Scientist: The target is a TraR/DksA family transcriptional regulator from Nitrospira: MTQPTLDYDHFRATLLTLQRELLAVSATGQEAAQPVELDQTAVGRVSRMDALQQQAMAQAAQQRRHIQLQRIESALQRLENGKFGWCVRCGEEISRKRLDVDPTAPLCIACADGRNP

The starting design is a 93-residue minibinder: GDDLFEEIVKNYKKLKLEYEKLAVSINKDPNAEKKIREYIKDVRKLEELIDKLIKELKKEIKDPKKSKKEKDDAKDYLFILFEIRQELAEPIN

Folding the sequences together gives this model.
């Protein structure tokens, strides 16, 4: 079932654009997140500590990016199955304003905010 | 009202992508520290806009001249703004 007030072509294009942008960044981010080579750690303790901190920050960002990519894929599947725009918990409509901010949102505001028992 | 919310969402989406670009270049860019400082400055400017709109929406919710629908819409905007503000804070904490 589809929401007649939602422009599904718009949201599909938005999700595909976001997916493309994150995949391009993810390929570069995977390089940045690679482990520091052990032979480089012999140069100096301060240089090694900075590199390890940068690696940890890059790994955290890449993990958050991968989660977002999974959310995009799930939203695209909901578009294909006719379930986009409906809360996966309560079945009510997800508002346009919520989807304009986060088209990957699976829950309506009431469920996300804990207002629905 | 709506113009400020749309500005906040536009800037939020831009900053999310900017963060991703910074995170992947942080150990290869000699200007990374400067760009991180500029990013944090932009996040704080957006937080000021968010807080301004939150204040306005809280006044709307308490305004006896506003309808129940208008107050419910304001509560929905508040939830969205709190989500945005929380997500902006996570990468830079």
């Amino acid at each position: 079932m589809t929401q007649p007030t939602l422009d599904y072509d718009h949201f599909r294009a938005t999700l595909l654009t976001l997916q493309r942008e994150l995949l391009a960044v993810s390929a570069t981010g995977q390089e940045a997140a690679q482990p520091v080579e052990l032979d480089q750690t012999a140069v100096g303790r301060v240089s090694r500590m900075d590199a390890l901190q940068q690696q940890a920050m890059a790994q955290a960002a890449q993990q958050r990016r991968h989660i977002q990519l999974q959310r995009i894929e799930s939203a695209l599947q909901r578009l294909e199955n006719g379930k986009f725009g409906w809360c996966v918990r309560c079945g009510e409509e997800i508002s346009r304003k919520r989807l304009d901010v986060d088209p990957t949102a699976p829950l309506c505001i009431a469920c996300a905010d804990g207002r629905n028992p | 009202g709506d113009d400020l919310f749309e500005e906040i969402v536009k800037n939020y989406k831009k900053l999310k992508l900017e963060y991703e670009k910074l995170a992947v270049s942080i150990n290869k860019d000699p200007n990374a520290e400067k760009k991180i400082r500029e990013y944090i400055k932009d996040v704080r400017k957006l937080e000021e806009l968010i807080d301004k709109l939150i204040k306005e929406l809280k006044k709307e919710i308490k305004d006896p001249k506003k309808s129940k629908k208008e107050k419910d819409d304001a509560k929905d905007y508040l939830f969205i703004l709190f989500e945005i503000r929380q997500e902006l804070a996570e990468p830079i904490n």

Where do they meet?

Colleague: Binder helix 1 runs from the target's Val101 across a helical surface that includes Glu21, Val25, Met57, Ala61, Arg64 and Arg65. Binder helix 3 covers the target's Val101 and Ile109 and pairs acidic side chains with its Lys97, Arg98 and Arg115. All structures and outcomes here are computed predictions, not measurements.

Scientist: With the start as the working design, what do V9T, E20W and A23L do?

Colleague: The modelled interaction gets weaker. Binder Trp20 lies against the target's Leu22, Arg64 and Arg65, but gives up the salt bridge to Arg65. Binder Leu23 meets target Ala61, and Thr9 keeps target Val101. The added bulk may be a poor substitute for a polar partner to the arginine.

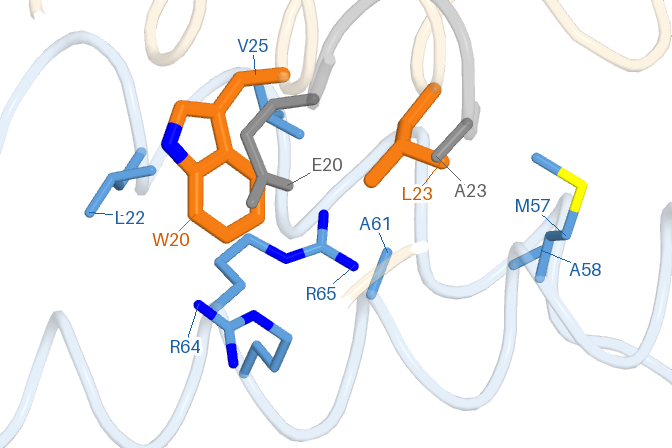
E20W and A23L near target Leu22, Ala61, Arg64 and Arg65, with old side chains gray, new ones orange and target residues blue. The close-ups each come from a single predicted structure, whose polar contacts are dashed; only those that persist from model to model count as bonds in the text.

Scientist: What about I26L, N27E and F79W?

Colleague: They are predicted to be tolerated, without gain, so the working design stays. Binder Leu26 still rests on target Met57, and Glu27 remains peripheral. Binder Trp79 adds contact with target Arg98 and a hydrogen bond to Asp113, perhaps offset by lost salt bridges to the target's Lys97 and Arg98.

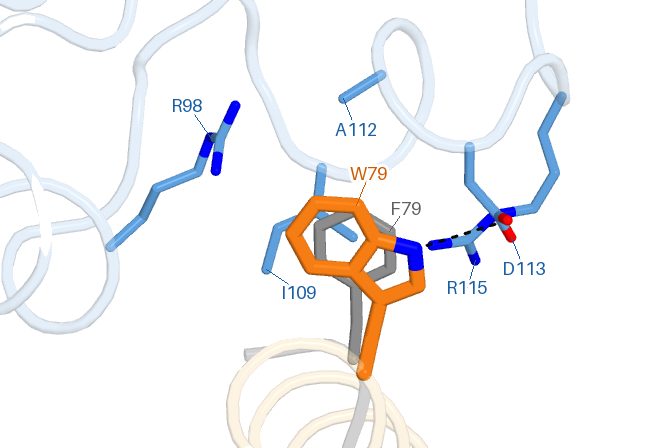
F79W beside target Arg98, Ile109, Ala112 and Asp113.

Scientist: And N27R with F79L?

Colleague: That pair is computed to be unfavorable. Binder Arg27 gains hydrogen bonds to the target backbone at Ala32 and Gln34. However, where binder Phe79 spans the target's Ile109, Ala112 and Asp113, leucine keeps only Ile109, and binder Asp76 loses target Lys97 and Ile109.

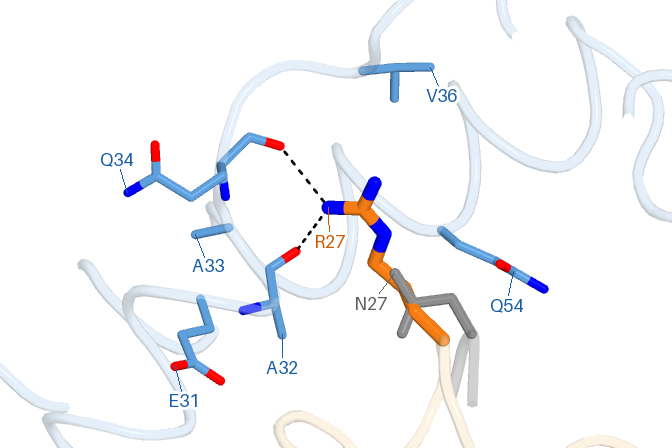
N27R near target Ala32, Gln34 and Gln54.

Scientist: How do F79V and I80L fare?

Colleague: The modelled interaction is essentially unchanged. Binder Val79 keeps target Ile109 and Asp113, while Leu80 trades target Val101 for Arg98. An aromatic ring at binder position 79 seems dispensable in this combination.

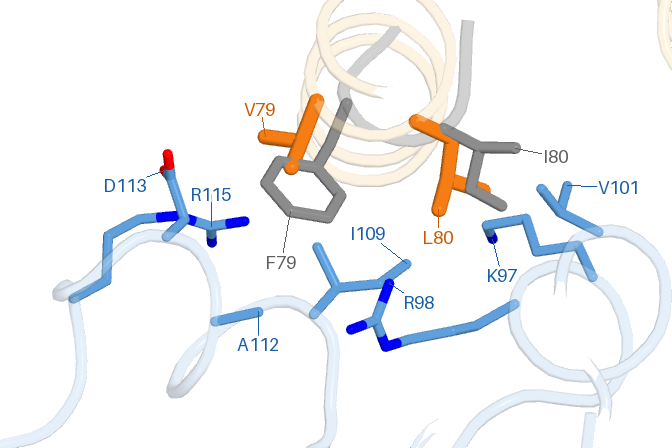
I80L and F79V among target Lys97, Arg98, Val101, Ile109 and Asp113.

Scientist: What happens with L17Q and D73R?

Colleague: The design underperforms badly in silico. Binder Leu17 sits against target Glu21, whereas neither Gln17 nor Arg73 finds a lasting partner. The binder's Phe5 and Lys13 also stop packing against target Val101. Arginine near target Lys97 may bring repulsion, but the two swaps cannot be separated.

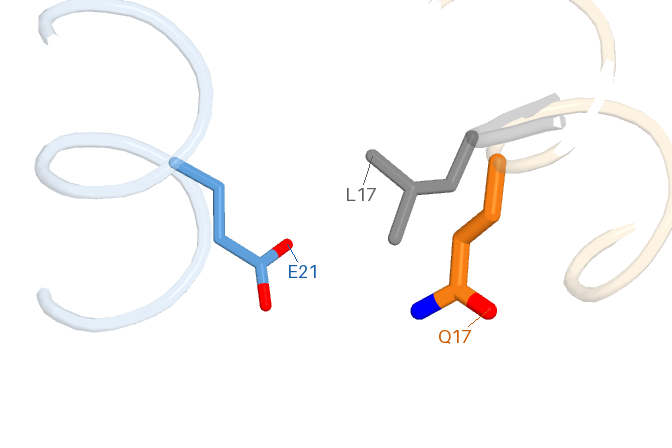
L17Q beside target Glu21.

Scientist: And D73W, I80R and P91A?

Colleague: They are predicted to be severely damaging, and the binder cannot be placed reliably. Binder Ile80 normally nestles among the target's Lys97, Val101 and Ile109, so arginine plausibly puts positive charge into a greasy patch with a basic rim. The other two positions start with only glancing contact.

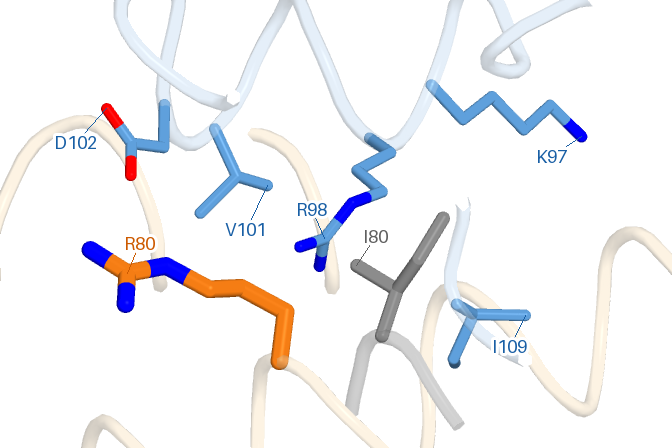
I80R among target Lys97, Arg98, Val101 and Ile109.

Scientist: What do I26G and E83S give?

Colleague: A weaker modelled interaction. Binder Gly26 has no side chain to cover target Met57, and Ser83 cannot replace the salt bridge to target Arg98. Either loss could matter, as could glycine's tendency to loosen a helix.

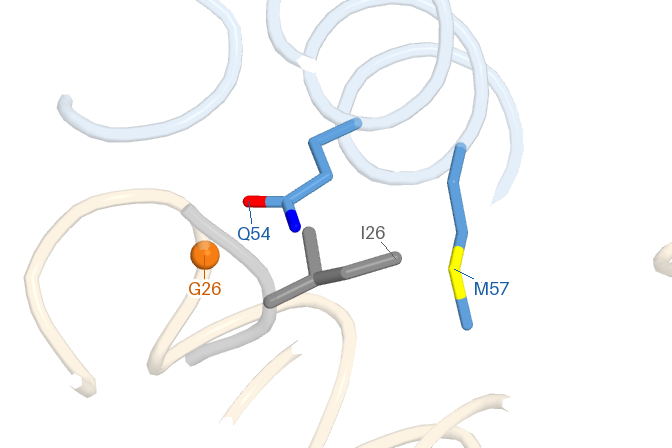
I26G near target Gln54 and Met57.

Scientist: How about F5I, F79Y and E83K?

Colleague: These are computed to be strongly unfavorable. Binder Tyr79 preserves the old ring's contacts, but Ile5 loses target Val101. Binder Lys83 replaces an acid paired with target Arg98, so attraction probably turns to repulsion.

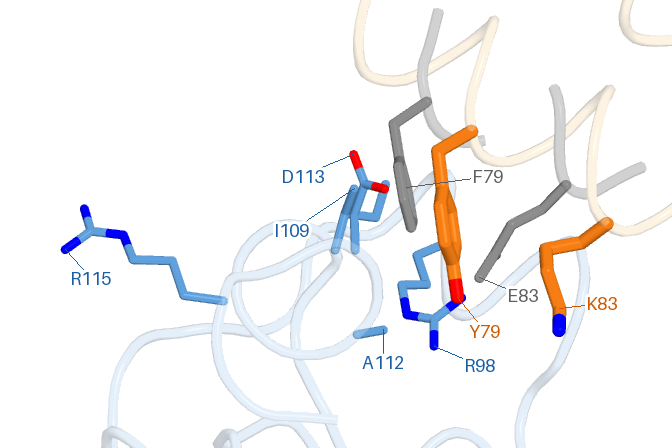
F79Y and E83K near target Arg98, Ile109 and Asp113.

Scientist: What about A32I, E33T and I80L?

Colleague: This outperforms the start in silico and becomes the working design. Binder helix 2 now reaches target Gln54, which Thr33 hydrogen-bonds and Ile32 brushes. Binder Leu80 again exchanges target Val101 for Arg98, while Glu20 and Ile26 pick up the target's Leu22 and Ala58, respectively. I80L brings no gain alongside F79V, so the helix 2 swaps may contribute, though none is isolated.

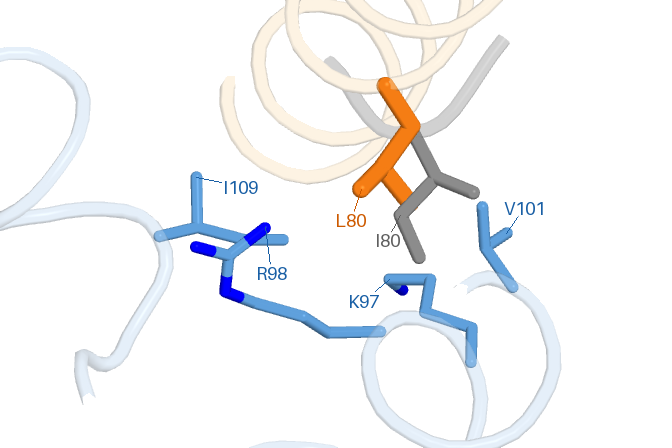
I80L among target Lys97, Arg98, Val101 and Ile109.

Scientist: From there, what do F5R, I26T and K28E do?

Colleague: The modelled interaction gets much weaker. Binder Arg5 leaves target Val101, Thr26 gives up target Gln54, Met57 and Ala58, and Glu28 finds no partner. The hydrogen bond from binder Thr33 goes too. Removing hydrophobic contact at both ends of helix 1 is a likely cause.

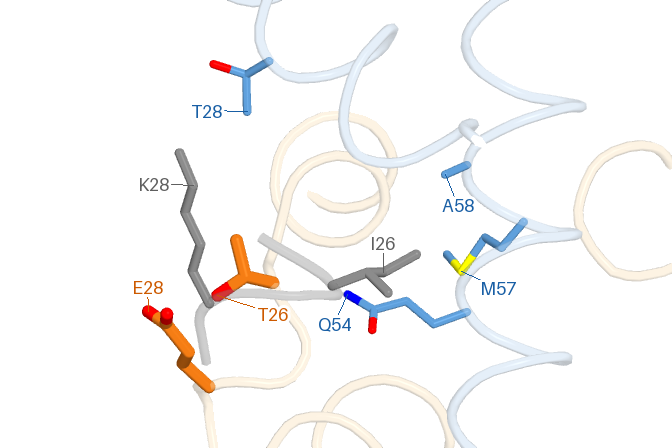
I26T and K28E near target Thr28, Gln54, Met57 and Ala58.

Scientist: And Y19I, N27L and T33R?

Colleague: They are computed to be neutral and are not kept. Binder Ile19 retains target Met57 but lacks tyrosine's hydrogen bonds to that residue's backbone and to target Arg64. In possible compensation, binder Leu27 meets target Ala32, and Arg33 trades target Gln54 for a salt bridge with Asp50.

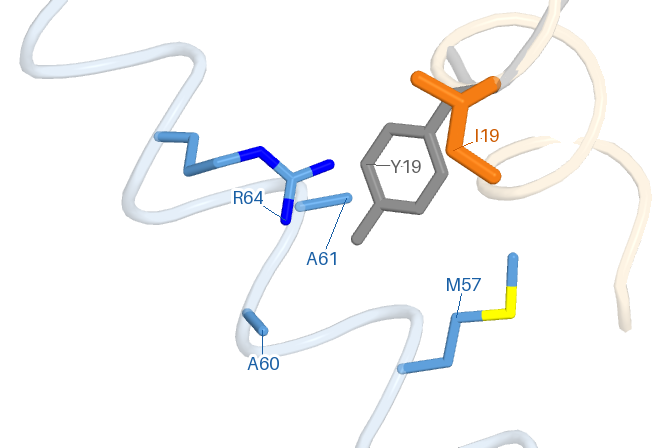
Y19I beside target Met57, Ala61 and Arg64.

Scientist: How do A23L, K28H and T33N compare?

Colleague: They underperform in silico. Binder Asn33 loses the hydrogen bond to target Gln54, His28 makes no stable contact, and Leu23 only grazes the surface. The binder shifts, and its Tyr19 stops packing against target Met57 and Ala61, perhaps because position 23 has little room.

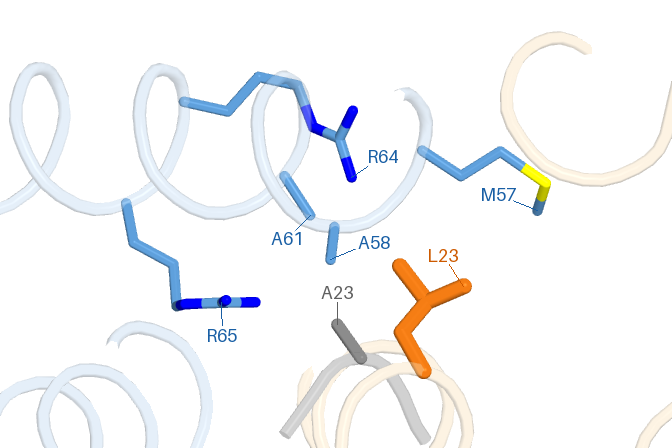
A23L near target Met57, Ala58, Ala61 and Arg64.

Scientist: What about I32D with Y77F?

Colleague: The pair is predicted to be damaging. Binder Phe77 lies against target Lys97 just as tyrosine does. Binder Asp32 loses a light touch on target Gln54, and Val24 slips off target Val25 and Gly29, suggesting that the new charge unsettles this end of the interface.

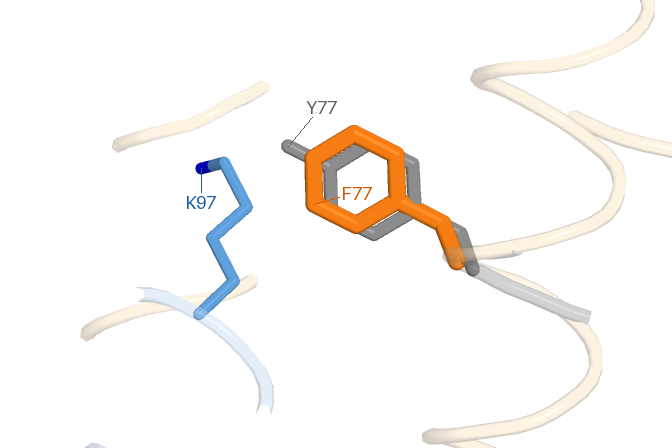
Y77F beside target Lys97.

Scientist: And Y12S, Y77F and F79I?

Colleague: They are computed to be highly unfavorable, with no trustworthy arrangement of the complex. Beforehand, binder Tyr12 skims target Val101, while Tyr77 and Phe79 cover the target's Lys97 and Ile109. Without new contacts to compare, the cause stays open.

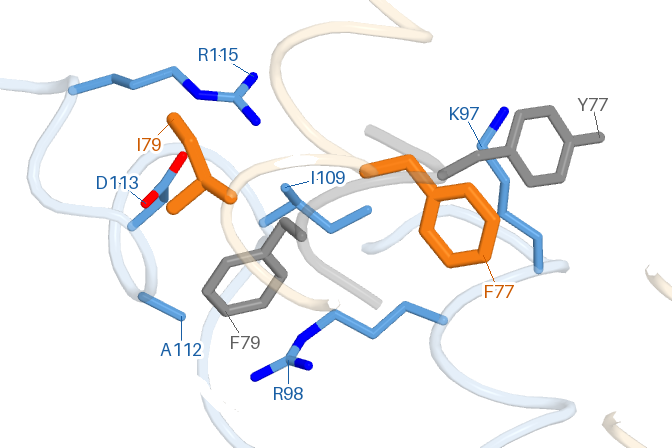
F79I and Y77F laid onto the working design's pose, near target Lys97, Ile109 and Asp113.

Scientist: What comes of D76S and Y77W?

Colleague: The modelled interaction gets weaker. Binder Trp77 keeps target Lys97, but Ser76 loses aspartate's salt bridge to target Arg115 and its packing on Lys97. This basic patch probably prefers an acidic partner.

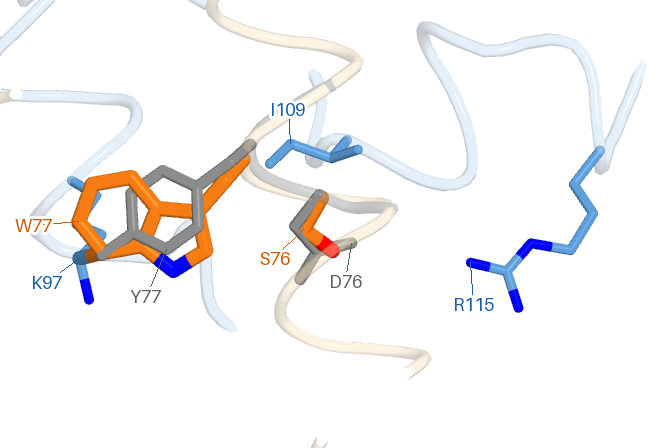
D76S and Y77W near target Lys97, Ile109 and Arg115.

Scientist: How about Y77S, L80F and P91N?

Colleague: They are predicted to be very damaging, although the binder's Ser77 and Asn91 replace packing with hydrogen bonds to target Lys97 and Arg64. Binder Phe80 reaches target Val101, but binder Ile84 loses it, and Glu83 loses its salt bridge to target Arg98. The larger ring may displace its neighbors.

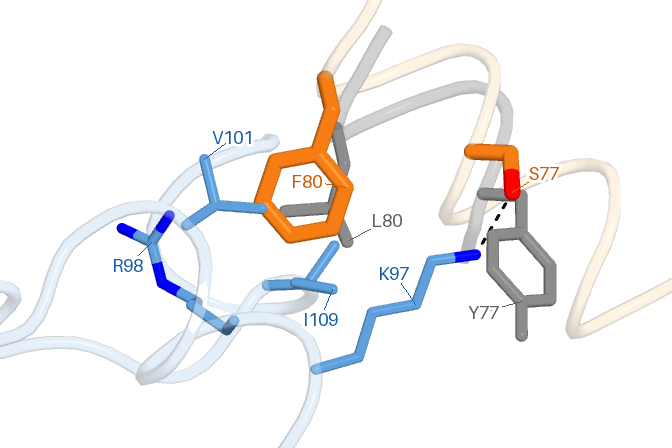
L80F and Y77S among target Lys97, Arg98, Val101 and Ile109.

Scientist: And L17M with E20Q?

Colleague: The pair is predicted to be advantageous and joins the working design. Where leucine now only skims target Glu21, binder Met17 settles against both Glu21 and Leu22. Binder Gln20 replaces the salt bridge to target Arg65 with a hydrogen bond and adds another to the target's Ala61 backbone. Methionine's flexible reach and glutamine's ability to both donate and accept hydrogen bonds may each help.

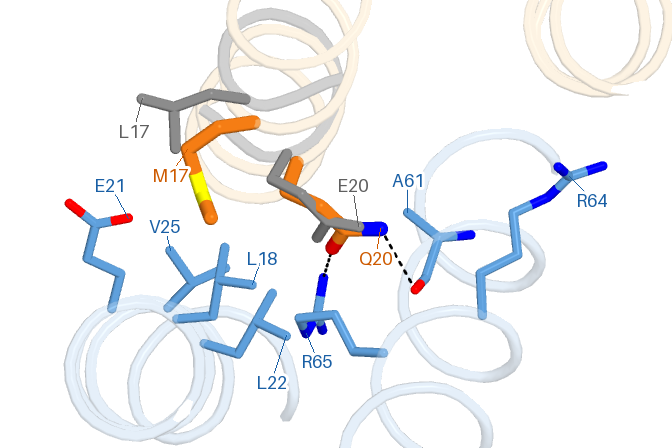
E20Q and L17M near target Glu21, Leu22, Ala61 and Arg65.

Scientist: What do V9I, Y19K and L22F do to that design?

Colleague: They are computed to be unfavorable. Binder Lys19 abandons target Met57 and Ala61, Phe22 finds no partner, and Ile9 only brushes target Val101. The binder shifts, and its Lys13 loses a hydrogen bond to the target's Asp100 backbone. Lysine may suit the nonpolar surface near target Arg64 poorly.

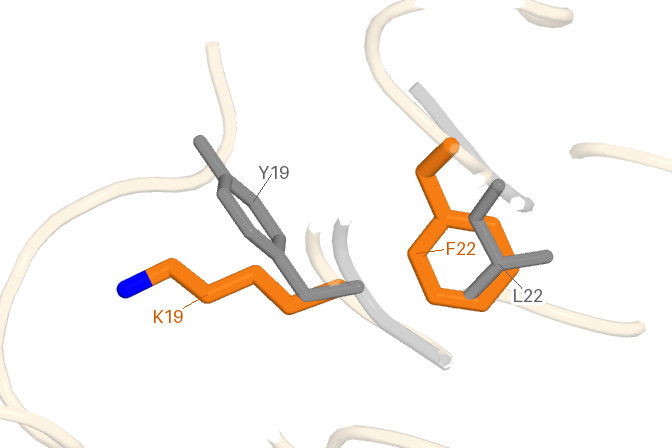
Y19K and L22F, with the old binder laid onto the new pose and no target residue close enough to draw.

Scientist: And N27Y, D76E and P91M?

Colleague: They are predicted to be tolerated, with no gain, and are not kept. Binder Tyr27 reaches target Val36 and Ala58, while Met91 eases away from target Arg64. Binder Glu76 keeps its packing but exchanges its salt bridges for a hydrogen bond to target Ser95. These gains and losses may cancel.

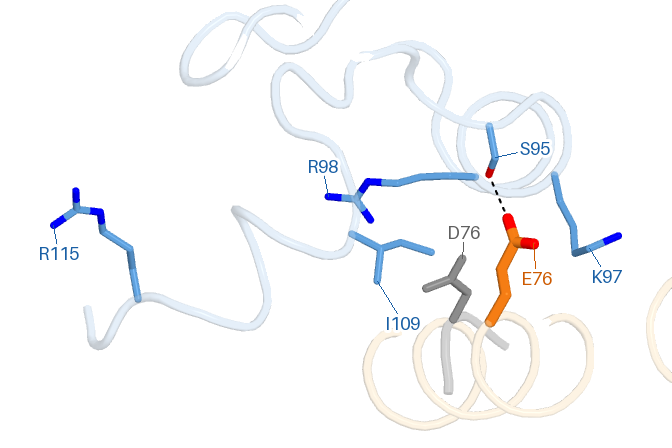
D76E near target Ser95, Lys97, Ile109 and Arg115.

Scientist: Which design comes out best overall?

Colleague: The one carrying L17M, E20Q, A32I, E33T and I80L, which far outperforms the start in silico and has a confidently predicted interface: GDDLFEEIVKNYKKLKMEYQKLAVSINKDPNITKKIREYIKDVRKLEELIDKLIKELKKEIKDPKKSKKEKDDAKDYLFLLFEIRQELAEPIN

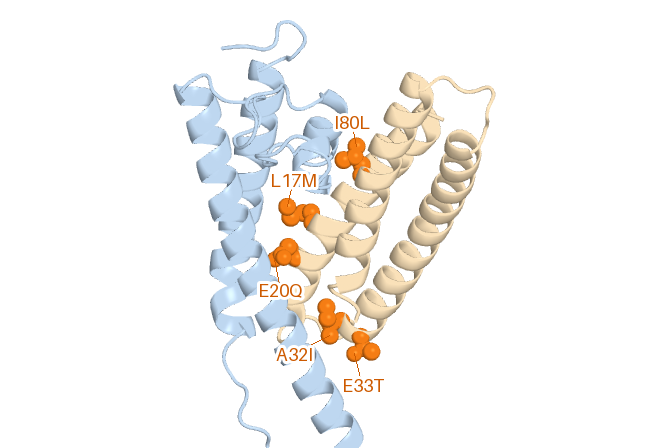
The whole final complex, with the target pale blue, the binder pale orange and side chains that differ from the start as orange spheres.

Scientist: So what does this target want from a binder?

Colleague: The predictions favor hydrophobic cover at both ends of helix 1: binder Phe5 and Val9 on target Val101, binder Val24 on target Val25, and isoleucine or leucine at position 26 on target Met57. Between them, they favor binder Met17 together with Gln20, tyrosine or isoleucine at 19, and a small Ala23. On helix 2, they favor Ile32 and Thr33 facing target Gln54.

On helix 3, they favor a medium aliphatic side chain at 80 against target Ile109, with binder Tyr77 on target Lys97 and acids at 76 and 83 facing the target's Lys97, Arg115 and Arg98. Binder positions 27 and 79 appear more permissive.

Designs fare worse in silico when they replace binder Phe5, put glycine or threonine at 26, enlarge 23, remove either of those acids, or put arginine or phenylalanine at 80. Because the swaps come in groups, each single-position preference remains an inference.